# Minibinder mutations against an Acetobacter senegalensis phosphopantetheine-binding protein

The binder covers a mostly helical surface of the phosphopantetheine-binding protein from Acetobacter senegalensis, where leucine, isoleucine, valine and phenylalanine side chains lie alongside serines and glutamates. All structures and binding effects described here come from computation, not experiment.

Target sequence, possibly a single domain: REIVEARTPAEAALLAVWREVLGHDTIGVTDNFFEVGGDSLSALRVLALSRQLHISVQIESVLKGIPIGDAIQEQCQADSTGLVNSVAEFTSIFTDMDASKDSK

Starting 80-residue minibinder: SDEVEEYAKEVKELEKSDDTAVRYIVDILKFALSLVRYFRDMLNSSSSSSSSARRSIRKKIAITLKVIRQLLPFGKRLAQ

This is the structural model for those sequences.
């Protein structure tokens, strides 16, 4: 399939987050997150890392698999601070659990 | 006393939704609930562990319950 590269700095930043979280770079700004290797837990990693880097992306947008190009345009609505913080704290817990997944 | 079982019942109700984003939220909630159970079991089996280790496990339980309390209402709103 075609890999559509980032066209704006905002798209490039979020694309870099997806590539870091998913561990590969065959990802473009028109791709569905779950079709390029994403799952429910890596979606949380994207949200947590995006928050750390001050990239505005909605939780619902990521969970719906909305491509980066469309998700950037949806920056007019913010998730609650409590929800975003709780997701970030929780994500750090199971990120460590990935390193010890045999205990599951 | 057992809010984990109450949350599990609410997650089962939420699981009836056909919404794709809600389904991923349900997956996250199920994982979080199993993590609470896992940490509670670890805390029981590690009763001879250092107080620092037990404190770390209790903190992980608290964090996990907190995200369940925040994410569950969010998922319910999306399912409406």
């Amino acid at each position: 399939r075609e890999i559509v590269e980032a066209r704006t700095p905002a798209e490039a930043a979020l694309l870099a987050v997806w590539r870091e979280v998913l561990g590969h770079d065959t990802i473009g700004v028109t791709d569905n997150f779950f079709e390029v290797g994403g799952d429910s837990l890596s979606a949380l990693r994207v949200l947590a890392l995006s928050r750390q880097l001050h990239i505005s992306v909605q939780i619902e947008s990521v969970l719906k698999g909305i491509p980066i190009g469309d998700a950037i345009q949806e920056q007019c609505q913010a998730d609650s601070t409590g929800l975003v913080n709780s997701v970030a704290e929780f994500t750090s817990i199971f990120t460590d659990m990935d390193a010890s997944k045999d205990s599951k | 006393s057992d809010e984990v079982e109450e949350y599990a019942k609410e997650v089962k109700e939420l699981e009836k939704s056909d919404d794709t984003a809600v389904r991923y939220i349900v997956d996250i909630l199920k994982f979080a609930l199993s993590l609470v159970r896992y940490f509670r079991d670890m805390l029981n089996s590690s009763s001879s562990s250092s107080s620092s280790a037990r404190r770390s496990i209790r903190k992980k339980i608290a964090i996990t319950l907190k995200v369940i309390r925040q994410l569950l209402p969010f998922g319910k709103r999306l399912a409406q």

Binder helix 2 runs from target L63 and K64, past S40 and L44, to F90 and I93. Helix 3 returns along target E89, S86 and L83 to I59 and E60. Each variant is made from, and compared with, the baseline, meaning the best design so far. Residues belong to the binder unless marked as the target's.

## K12E, L35S, F74L

With K12E, L35S and F74L, the design is a far poorer predicted binder. Serine gives up the contacts of L35 with target F90 and M97, while leucine only grazes target I59 and L83, where F74 rests. Position 12 lies away from the interface, so lost hydrophobic contact is the likely cause.

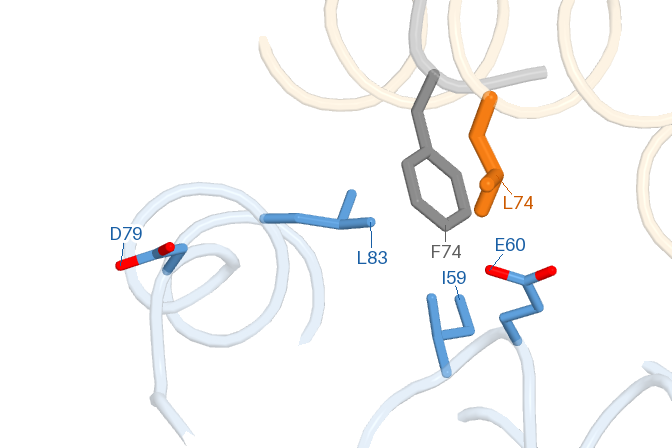
F74L, with the old side chain gray, the new one orange, and target I59, E60 and L83 blue. The close-ups each come from a single predicted structure, whose polar contacts are dashed; the text counts only contacts that most of the models share.

## V67F

V67F ranks higher and becomes the baseline. On helix 3, valine touches target S86, V87 and F90. Phenylalanine keeps these neighbours and also reaches target L44, suggesting that the larger ring fills hydrophobic space that valine leaves open.

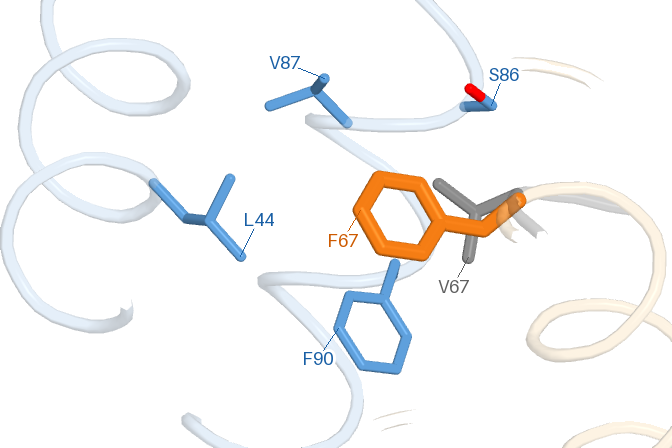
V67F among target L44, S86, V87 and F90.

## S49A, K59R, K60Y

The S49A, K59R and K60Y variant is expected to be a weaker binder. Positions 49 and 59 make no lasting target contact, and Y60 lies against target I93 as lysine does. L35 gains target F94, but F39 loses target I93, perhaps because the bulky tyrosine crowds it.

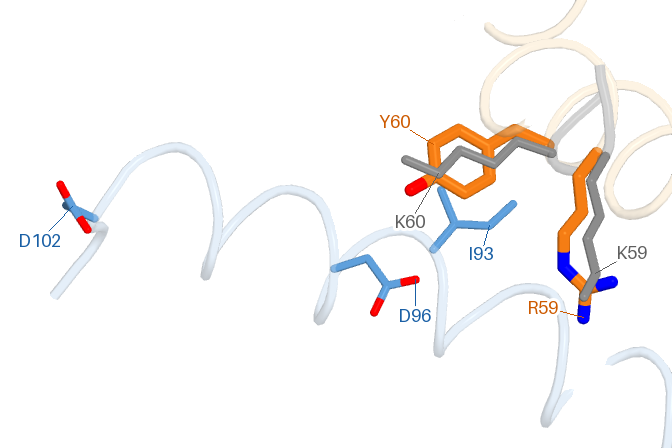
K60Y and K59R with target I93, D96 and D102.

## A53G, I63L, L78Y

Together, A53G, I63L and L78Y rank far lower. Position 63 still meets target E89 and I93, and position 78 target E60, though Q70 loses its hydrogen bond to the backbone of target L83. The contacts explain little of so large a drop. Glycine at 53, outside the interface, may destabilize helix 3.

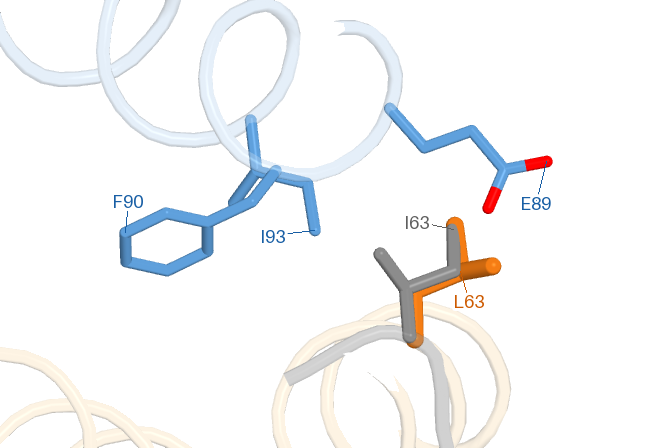
I63L beside target E89, F90 and I93.

## A21V, A32L, F74H

A21V, A32L and F74H give a much poorer predicted binder. V21 retains target L63 and K64, and L32 retains target F90. Histidine at 74 hydrogen-bonds to target E60 but lacks phenylalanine's contact with target I59, and I25 leaves target L63. A polar ring may suit this hydrophobic patch poorly, though crowding by L32 could also contribute.

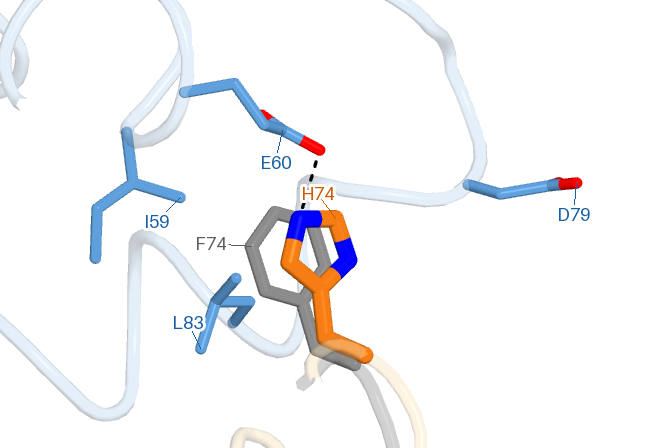
F74H with target I59, E60 and L83.

## K66E, L71F, F74M

The combination of K66E, L71F and F74M ranks about the same and is not kept. Reversing the charge at 66 removes the salt bridge to target E89, and M74 loses target L83. Meanwhile, F71 extends from target L83 to L44 and I59, and R77 pairs with target E60. Gains and losses may cancel.

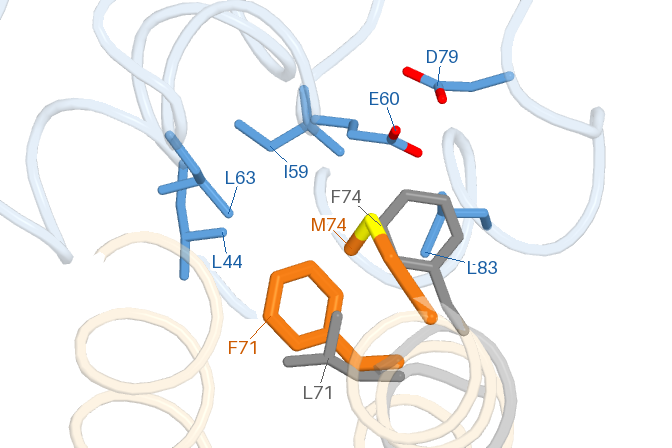
F74M and L71F with target L44, I59, E60 and L83.

## I28Y, S56H, F67Y

I28Y, S56H and F67Y rank far lower, and the variant cannot be placed reliably on the target. In the baseline, I28 and F67 both touch target L44, while S56 only skims target D102. The tyrosines may force bulk and hydroxyl groups into a snug hydrophobic region.

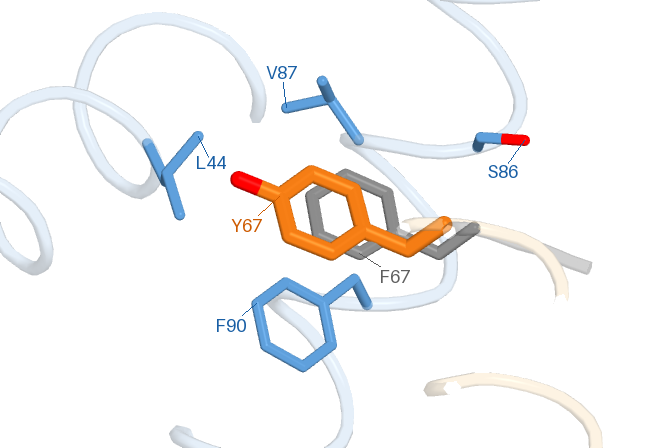
F67Y with target L44, S86, V87 and F90.

## I25W, S52W, F74Q

A much weaker binder is expected from I25W, S52W and F74Q. Position 25 keeps target L63 and adds E60, while 52 stays off the interface. Glutamine at 74 holds target L83 but loses I59 and E60, and Q70 loses its backbone hydrogen bond. Removing the ring plausibly hurts, although its effect is not isolated.

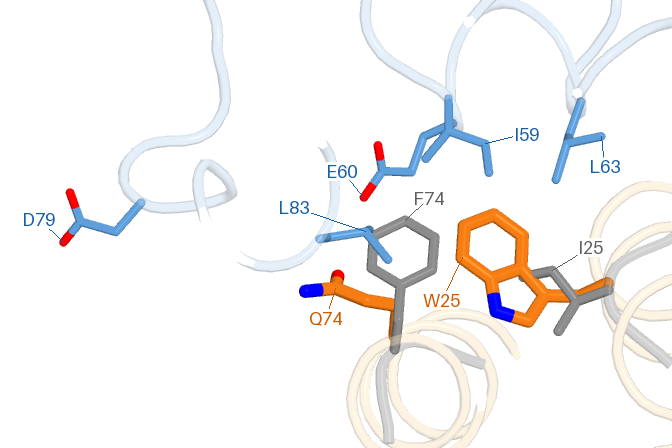
F74Q and I25W with target I59, E60, L63 and L83.

## S56R

S56R leaves predicted binding essentially unchanged, and the baseline stays. Serine brushes target D102, while arginine finds no stable partner. An opposite charge nearby does not guarantee a salt bridge.

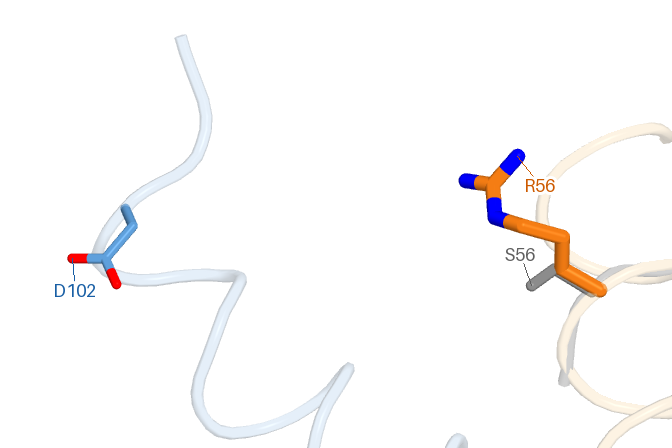
S56R and target D102.

## S52E, K60V, I63M

The variant with S52E, K60V and I63M ranks lower. Position 52 remains out of contact, V60 keeps target I93, and M63 keeps target E89 and I93. F39 separates from target I93, as in the K60Y variant, so K60 may help preserve the fit at this end.

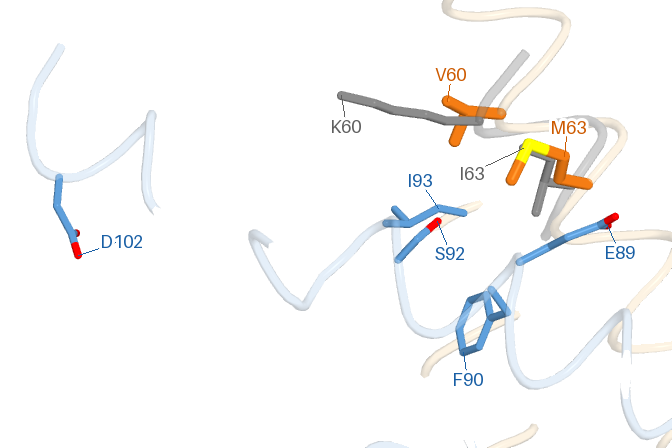
I63M and K60V with target E89, F90 and I93.

## I25W, F31V, Q70W

I25W, F31V and Q70W make a far poorer predicted binder, with no dependable bound arrangement. Baseline F31 sits against target L41, F90 and F94, where valine probably leaves a gap. The tryptophans may also be too large for the places of I25, by target L63, and Q70, by target G82, L83 and S86.

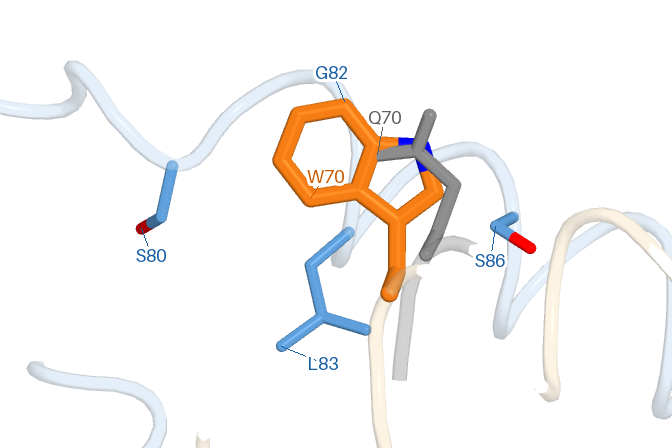
Q70W with target S80, G82, L83 and S86.

## I28Y, I63Y, T64L

Introducing I28Y, I63Y and T64L ranks the design far lower and leaves its placement uncertain. In the baseline, I28 meets target S40 and L44, I63 meets target E89 and I93, and T64 meets target F90. Every replacement is larger, so overcrowding is a reasonable guess.

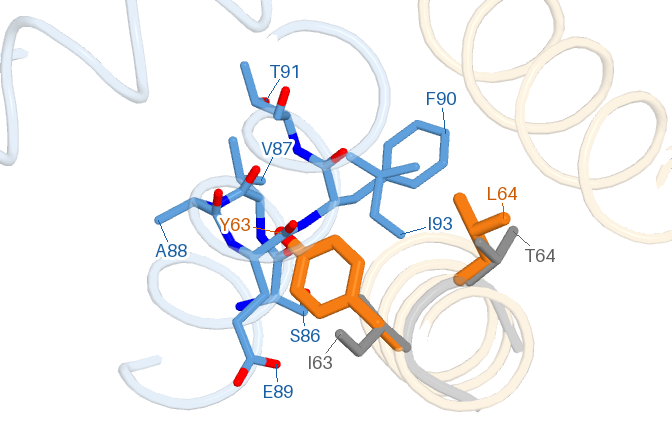
I63Y and T64L overlaid on the baseline's pose, with target E89, F90 and I93.

## D27E, I28V, F74Y

The D27E, I28V and F74Y variant is expected to be a much weaker binder, and no convincing complex emerges. These conservative mutations lengthen D27 near target S40, shorten I28 against target L44, and add a hydroxyl to the ring beside target I59 and L83. Without reliable new contacts, the cause remains open.

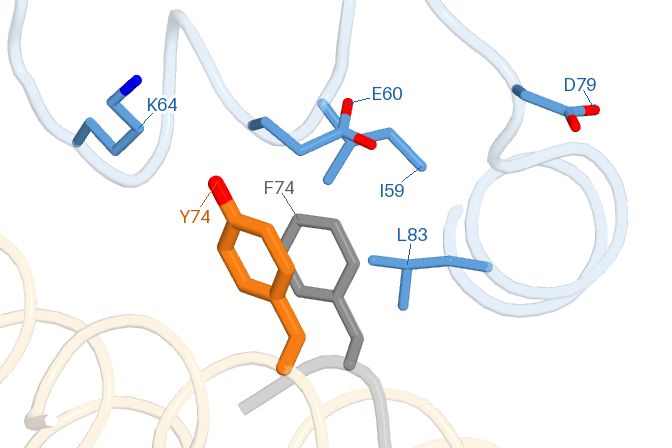
F74Y with target I59, E60 and L83.

## Y24R, K66R, Q70E

Y24R, K66R and Q70E yield a better predicted binder, joining V67F in the new baseline. R24 stays against target F34 and hydrogen-bonds to the backbone of target L63, whereas Y24 rests on that leucine and has a backbone hydrogen bond with target S40. R66 preserves the salt bridge to target E89. E70 preserves glutamine's contacts with target G82, L83 and S86, including the bond to the L83 backbone. The polar interactions may fit better, but no single mutation can take the credit.

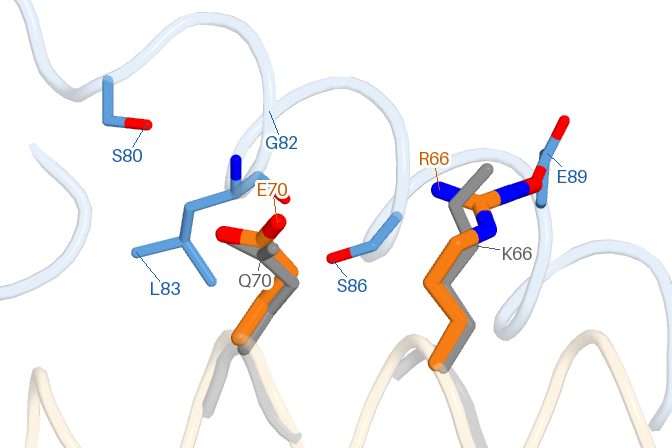
Q70E and K66R with target G82, L83, S86 and E89.

## F67V, E70Q, F74I

F67V, E70Q and F74I rank lower. Valine at 67 loses target L44 and V87, and isoleucine at 74 loses target I59 and L83. Q70 hydrogen-bonds to target S86 instead of the L83 backbone. A new salt bridge from R77 to target E60 apparently cannot make up for these changes.

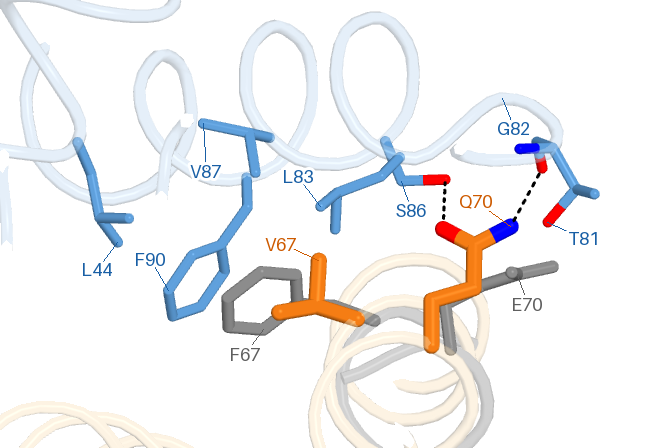
E70Q and F67V with target L44, L83, S86, V87 and F90.

## A21S, F39H, L78R

Predicted binding is about level after A21S, F39H and L78R, which are not carried forward. S21 keeps target L63 but loses K64, and H39 has only a faint version of phenylalanine's contact with target I93. R78 adds a salt bridge to its neighbour, target E60, possibly offsetting those losses.

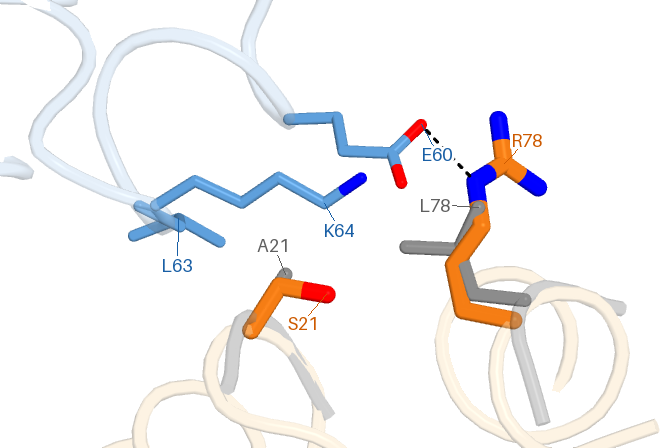
A21S and L78R with target E60, L63 and K64.

## L78V

L78V ranks alongside the baseline, which is retained. Valine touches target E60 just as leucine does, suggesting that this position near the end of helix 3 does not need the longer side chain.

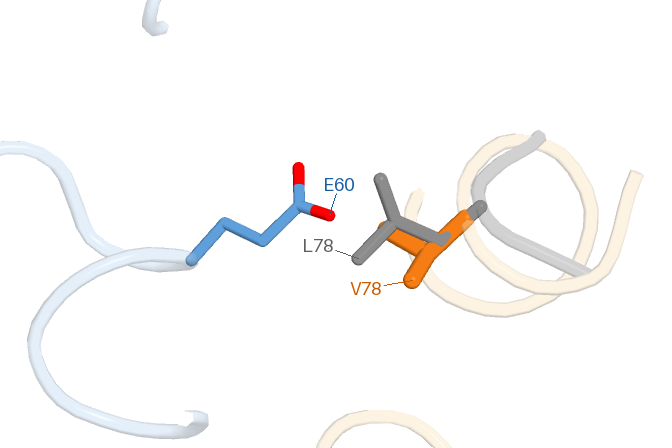
L78V beside target E60.

## A21V, S48G, S49A

A21V, S48G and S49A produce a comparable predicted binder and are not adopted. Valine keeps alanine's contacts with target L63 and K64, and loop positions 48 and 49 stay clear of the target. This suggests that the earlier drops involving A21V or S49A stem from the accompanying mutations.

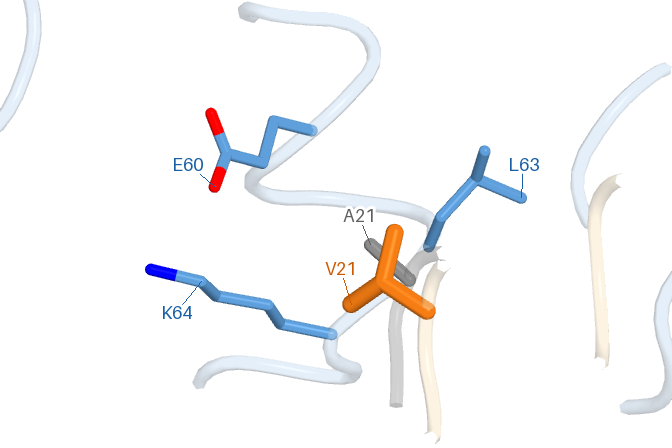
A21V with target E60, L63 and K64.

## Y24R, K66R, V67F and Q70E together

The best design carries Y24R, K66R, V67F and Q70E. It ranks far higher than the start, and its interface is predicted with confidence.

Final sequence: SDEVEEYAKEVKELEKSDDTAVRRIVDILKFALSLVRYFRDMLNSSSSSSSSARRSIRKKIAITLRFIRELLPFGKRLAQ

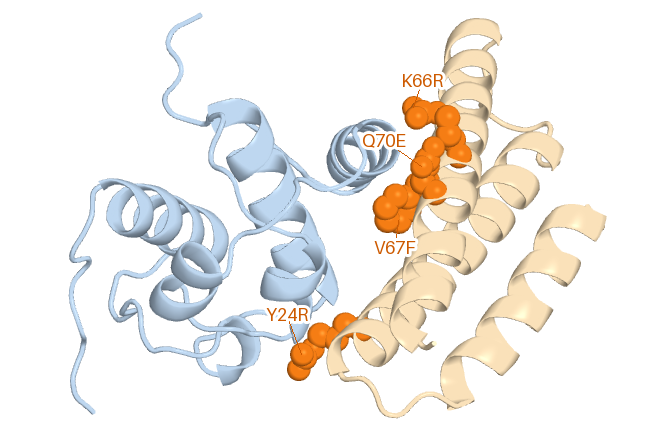
The whole final complex, with the target pale blue, the binder pale orange, and side chains that differ from the start as orange spheres.

## What this target wants from a binder

The predictions favor a hydrophobic centre built around phenylalanine at 67, spanning target L44, V87 and F90. This is the only gain traced to a single mutation. Combined mutations support keeping I28 against target L44, F31 and L35 against target F90, and F74 against target I59 and L83. Every variant replacing F74 ranks lower except the one with methionine, where I59 stays covered and F71 adds contact.

Around that centre, the favored side chains are long and polar: R24 toward the target L63 backbone, R66 toward target E89, and E70 toward the target L83 backbone, supported as a set. K60 and I63 are best retained beside target I93. Positions 21, 56 and 78 and the loop at 48 and 49 accept some changes without benefit. The predictions argue against combinations that shrink the central hydrophobic residues, make them polar, or put tyrosine at 28, 67 or 74.